# Minibinder mutations against hydroxymyristoyl-ACP dehydratase

The target was hydroxymyristoyl-ACP dehydratase.

Target sequence: MGIFEKALISGDELLEYIPQRCPFVMVDSYYGKRELSSFTGLTVRDGNVLTDGNLFSESGLIEHMAQSAAVSAGVDFIARGSSVPKGFIGAVSKMKIRMLPEVGKKLNTTITEIQKFQGISLVSAKVECEDQIVAECELKIFLQENE

Starting binder sequence: EKYELKELKIDKDVPKEILDELLEFAKEKVELFEKTDEDVLVFTGKPDEKNKIWFHMQIYKKDGKIKVKLIVAN

All structures and binding changes here were predicted by computation, not measured.

## 1. A73Y

Binder A73, on strand 4, rested against target P23. With tyrosine there, predicted binding was about the same, so the starting design remained the parent. Y73 still touched only target P23, and binder K69 lost its hydrogen bond to target S59. The larger ring apparently found nothing more to grip.

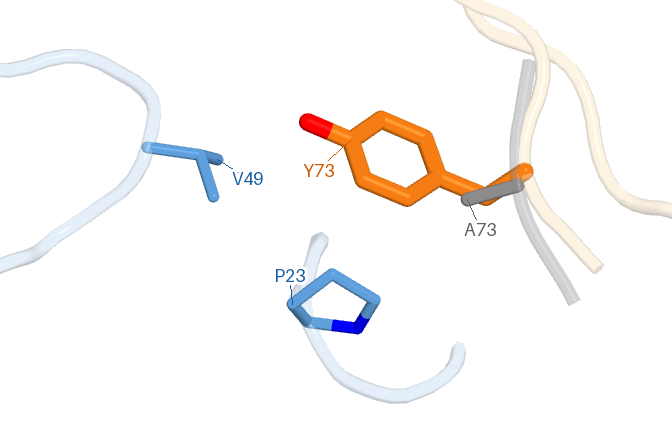
A73Y beside target P23 and V49, with the old side chain in gray, the new one in orange and target residues in blue. These views use one predicted model apiece and draw its polar contacts as dashes; the text follows the consensus of the predictions, so the two can differ.

## 2. W54N

On strand 3, binder W54 lay against target P19 and R21. The asparagine candidate was predicted to bind better and became the parent. N54 hydrogen-bonded to the backbone of target R21 and C22 and touched F24, suggesting that a small amide suited this loop better than a bulky ring. Binder T44 also gained a hydrogen bond to target E63, and binder K46 a backbone bond to target K86.

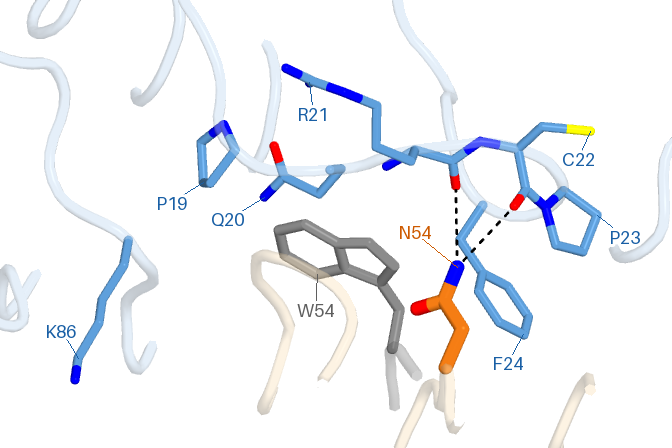
W54N with target P19 through F24 and K86.

## 3. V40L, N54P, K69H

Binder V40 touched target I62, V92 and M95, while N54 bonded to target R21 and C22, and K69 to target S59. Predicted binding was far worse. L40 lost target M95, H69 kept its hydrogen bond, and P54 retained only target F24. Proline cannot donate hydrogen bonds and may have strained the strand, though its effect was not isolated.

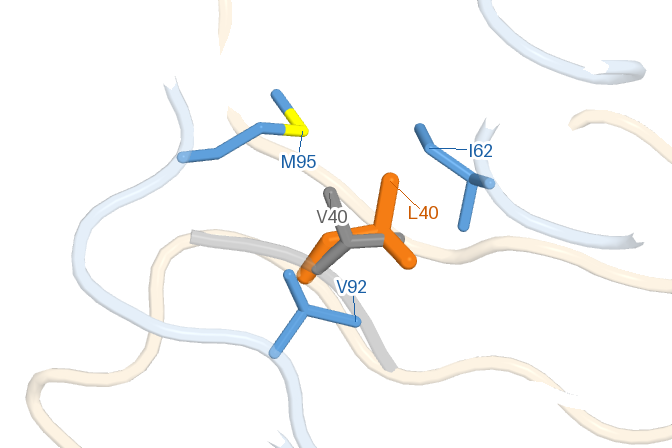
V40L with target I62, V92 and M95.

## 4. P47L, F55L

Binder loop residue P47 leaned on target R21, and F55 only grazed target F24. This pair was predicted to bind far worse than the parent. L47 made no lasting contact, binder N54 lost its bond to target R21, and binder K46 sat near that arginine's like charge. Either original residue may have helped hold the binder's local shape.

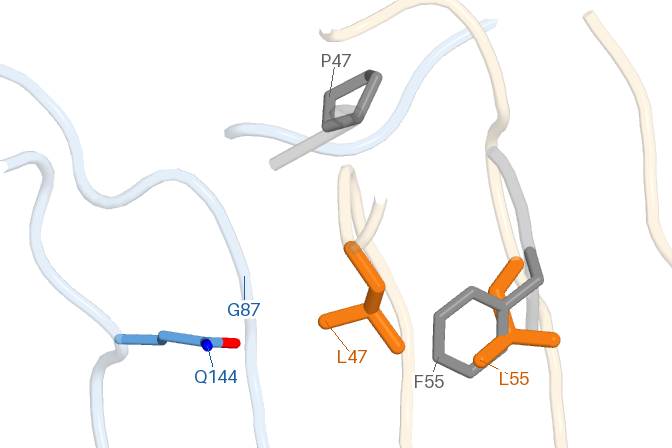
P47L and F55L with target G87 and Q144, the old binder overlaid on the new pose.

## 5. I10D, T44I, Q58F

Binder I10 touched target V49, T44 bonded to target E63 and the F88 backbone, and Q58 met target S59 and I62. The candidate was predicted to bind far worse. It could not be placed reliably on the target, so no contacts explained the loss.

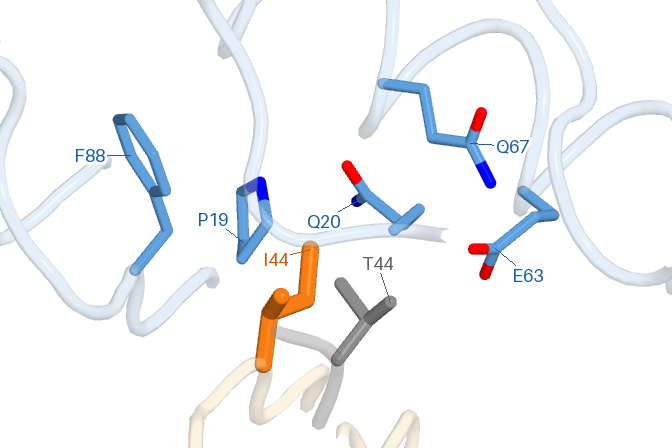
T44I with target P19, Q20, E63, Q67 and F88.

## 6. V40L, V42L, N54H

On strand 2, binder V40 and V42 paired with the backbone of target V92 and G90; binder N54 bonded to target R21 and C22. Modelled binding got worse. L42 reached target A66, F88 and G90, but L40 lost target M95 and H54 merely rested on target R21. Those losses may have outweighed the added packing.

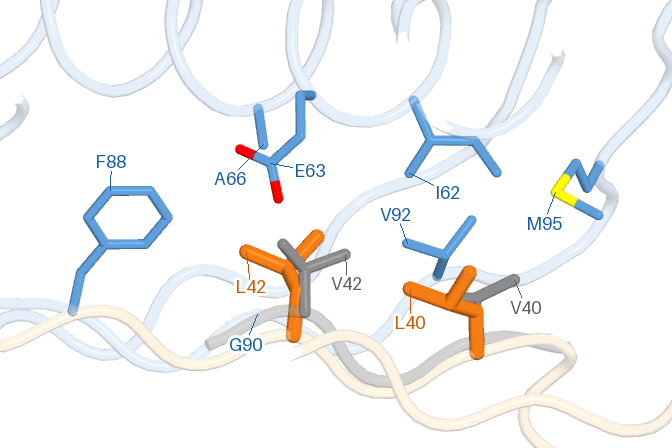
V42L and V40L with target I62, A66, F88, G90, V92 and M95.

## 7. K69R, A73V

Binder K69 hydrogen-bonded to target S59, and A73 sat against target P23 and F24. Together the mutations were predicted to bind worse. R69 preserved the lysine's contacts, whereas V73 lost target F24. A branched side chain may have fitted poorly there, although contacts also shifted elsewhere.

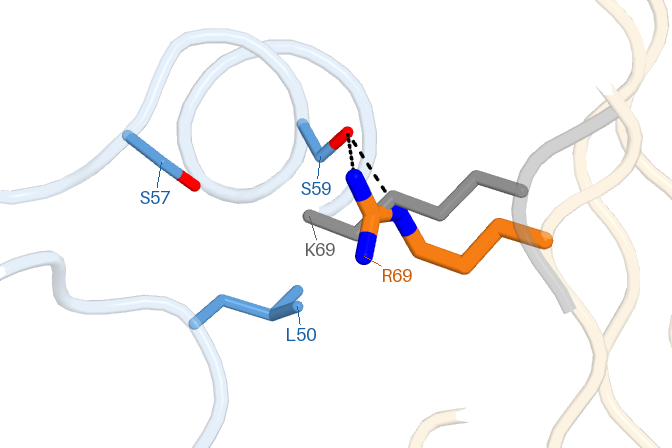
K69R with target L50, S57 and S59.

## 8. K46E

Binder K46 lay against target K86, their backbones hydrogen-bonded. Reversing its charge made predicted binding worse. E46 had no stable partner, binder P47 left target R21, and binder T44 left target E63. Despite the nearby positive charges, glutamate seemed to unsettle the loop.

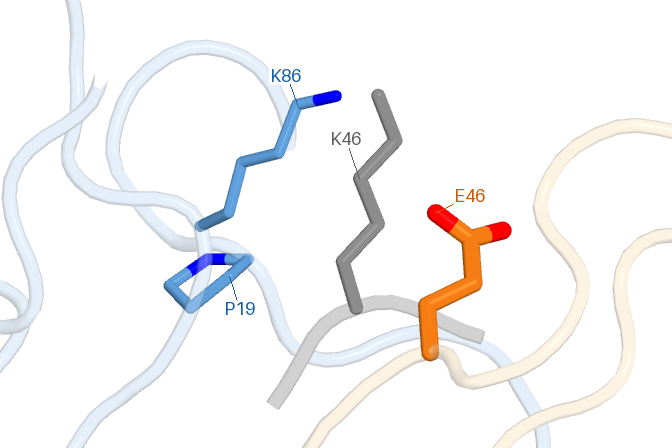
K46E with target P19 and K86.

## 9. G45L, N54W, F55V

Binder G45 and F55 only brushed the target, while N54 bonded to the backbone of target R21 and C22. The combination was predicted to bind worse. W54 spread over target P19, Q20, R21 and F24 without those bonds, and L45 and V55 offered little contact. This agreed with candidate 2, though any of the mutations could have contributed.

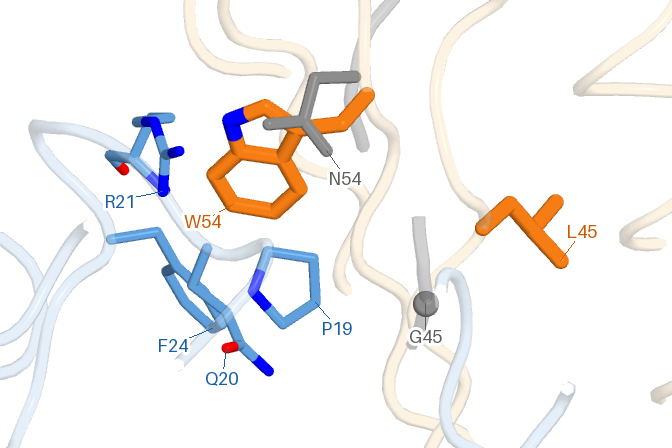
N54W and G45L with target P19, Q20, R21 and F24, the old binder overlaid on the new pose.

## 10. L41I, G45N, A73S

Binder L41 covered target A91, G45 skimmed the surface, and A73 met target P23 and F24. Here the prediction was for worse binding. S73 kept the alanine's contacts and N45 stayed peripheral, but I41 lost target A91, a plausible cost of branching closer to the backbone.

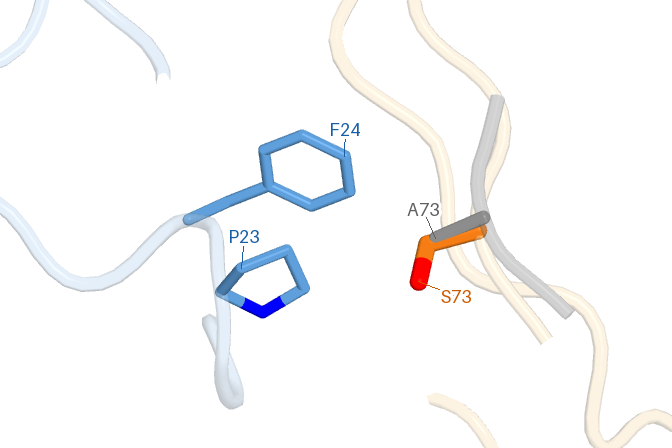
A73S with target P23 and F24.

## 11. L41V, T44R

Binder L41 touched target A91, and T44 bonded to target E63 and F88. The candidate was predicted to bind far worse. No dependable bound arrangement emerged, leaving the cause open and giving no evidence that the arginine could pair with target E63.

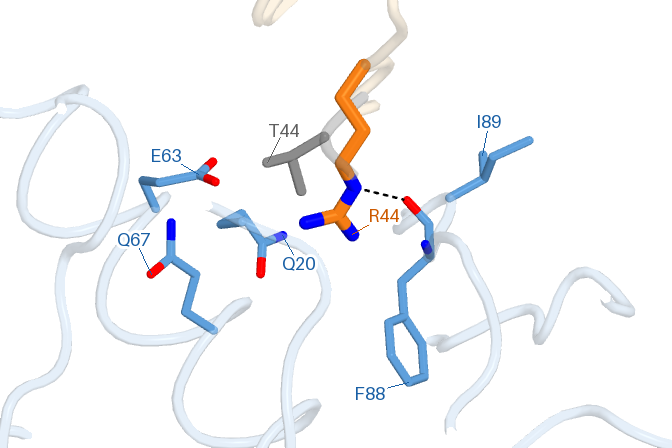
T44R with target Q20, E63, Q67, F88 and I89.

## 12. E38L, G45L, N54D

Binder E38 formed a salt bridge with target K140, G45 made only glancing contact, and N54 bonded to target R21 and C22. Predicted binding was essentially unchanged, and the parent stayed. L38 lost the salt bridge, while L45 and D54 hardly met the target. New contacts from binder T44 and K46 to target P19, and binder H56 to target Q20, may have compensated.

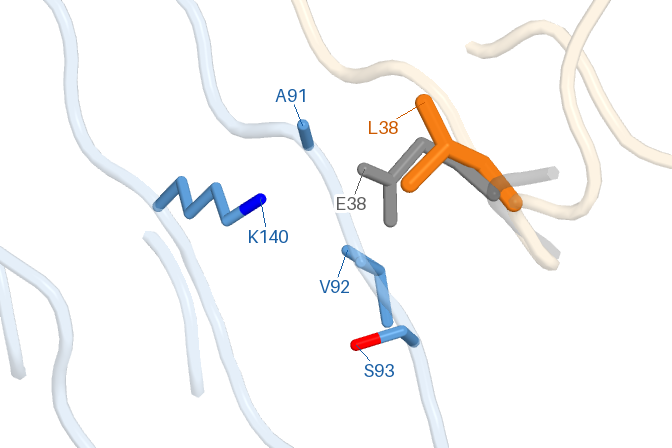
E38L with target A91, V92, S93 and K140.

## 13. L41F, Q58W, K69L

Binder L41 rested on target A91, while Q58 and K69 both hydrogen-bonded to target S59. These replacements were predicted to bind far worse. F41 and W58 kept their packing partners, but W58 made no hydrogen bond and L69 lost steady contact. Leaving target S59 without these polar partners probably contributed.

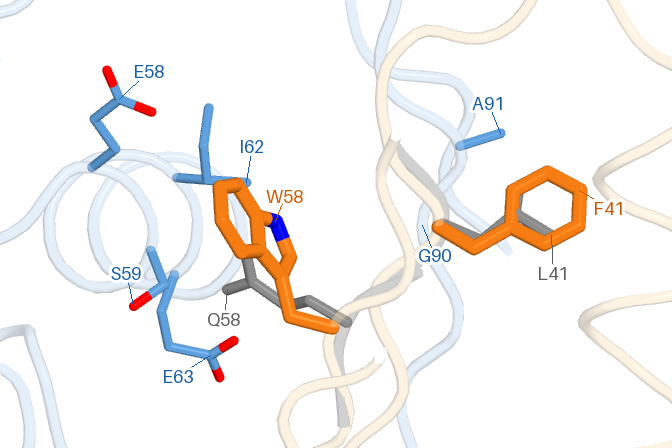
Q58W and L41F with target S59, I62, E63, G90 and A91.

## 14. V42L, T44Y

Binder V42 and T44 paired with the backbone of target G90 and F88, and T44 also bonded to target E63. Predicted to bind better, this candidate became the parent, carrying W54N with it. Both backbone bonds survived. L42 nestled against target I62, F88, G90 and V92, while Y44 reached target P19, Q20 and F24 and bonded to the R21 backbone, which binder N54 released. The larger side chains likely filled spare room, but neither was tested alone.

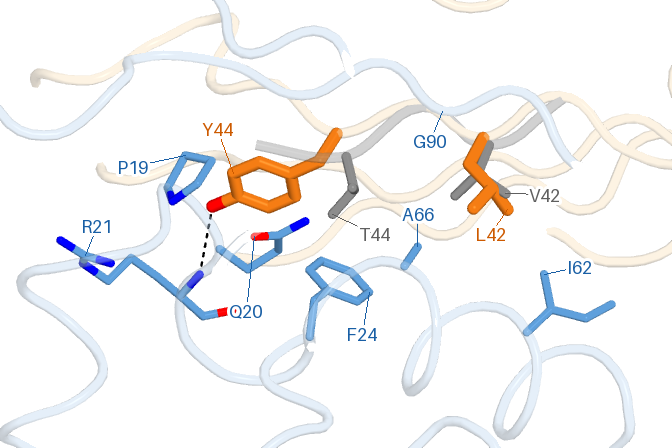
T44Y and V42L with target P19, Q20, R21, F24, I62, A66 and G90.

## 15. N54M, F55L, Q58E

Binder N54 bonded to the backbone of target C22, F55 grazed target F24, and Q58 bonded to the backbone of target S59. Against the new parent, predicted binding was far worse. M54 only touched target R21, L55 had no steady contact, and E58 bonded to target S59 but sat near negatively charged E63. Lost hydrogen bonding, repulsion or altered binder shape could each have mattered.

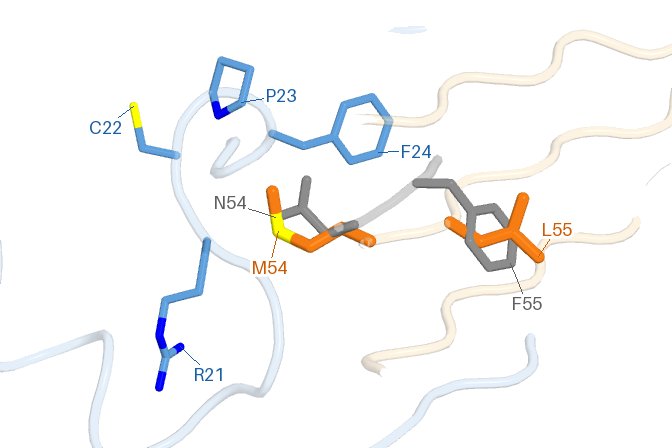
N54M and F55L with target R21, C22, P23 and F24.

## 16. K9R, V40L, Q58E

Binder K9 scarcely reached target V49, V40 touched target I62, V92 and M95, and Q58 bonded to target S59. The candidate was predicted to bind better, and all three mutations were kept. R9 hydrogen-bonded to the backbone of target V49, E58 to target S59, and binder H56 to target E63, although binder L40 and L42 lost some packing. The polar contacts may explain the gain. V40L and Q58E had also appeared in poorer candidates, so their individual value stayed uncertain.

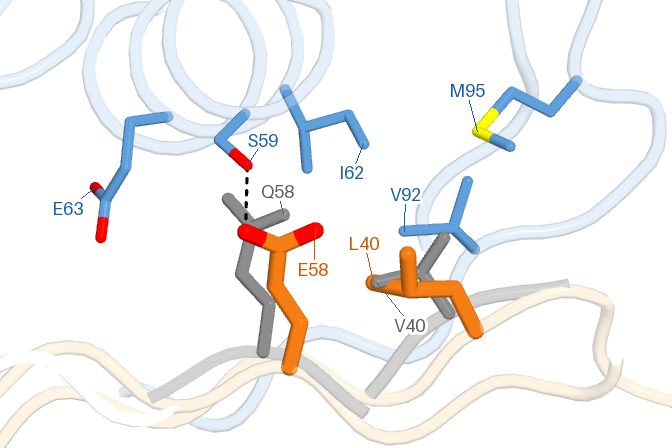
V40L and Q58E with target S59, I62, E63, V92 and M95.

## Final design

Candidate 16 was the best overall and was predicted to bind far better than the start. It carried K9R, V40L, V42L, T44Y, W54N and Q58E.

Final sequence: EKYELKELRIDKDVPKEILDELLEFAKEKVELFEKTDEDLLLFYGKPDEKNKINFHMEIYKKDGKIKVKLIVAN

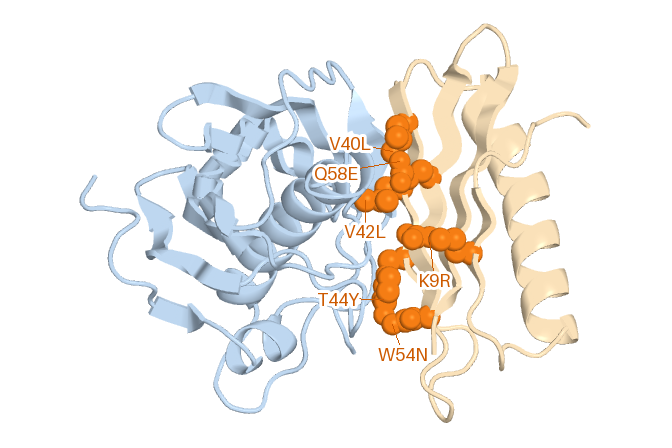
The whole final complex, with the target pale blue, the binder pale orange and side chains that differ from the start as orange spheres.

## What the predictions favored

The predictions favored a binder whose strand 2 paired with the target backbone around G90 and V92, with leucines at binder positions 40 to 42 and F43 against target I89. At the target's P19 to F24 loop, they favored packing combined with backbone hydrogen bonds, supplied by binder Y44 and N54 and flanked by I71 and a small A73. Only W54N improved predicted binding as a single mutation.

Polar partners suited the target helix: binder E58 and K69 for target S59, and binder H56 for target E63. Binder R9 added a bond to target V49, while the E38 salt bridge appeared dispensable in one combination.

The predictions argued against K46E and, less directly because mutations came together, against aromatics at binder position 58, proline or bulky residues at 54, isoleucine or arginine at 44, and replacing L41, P47 or K69. Every candidate that changed binder F55 was also predicted to bind worse, suggesting that a residue with little target contact was not necessarily free to change.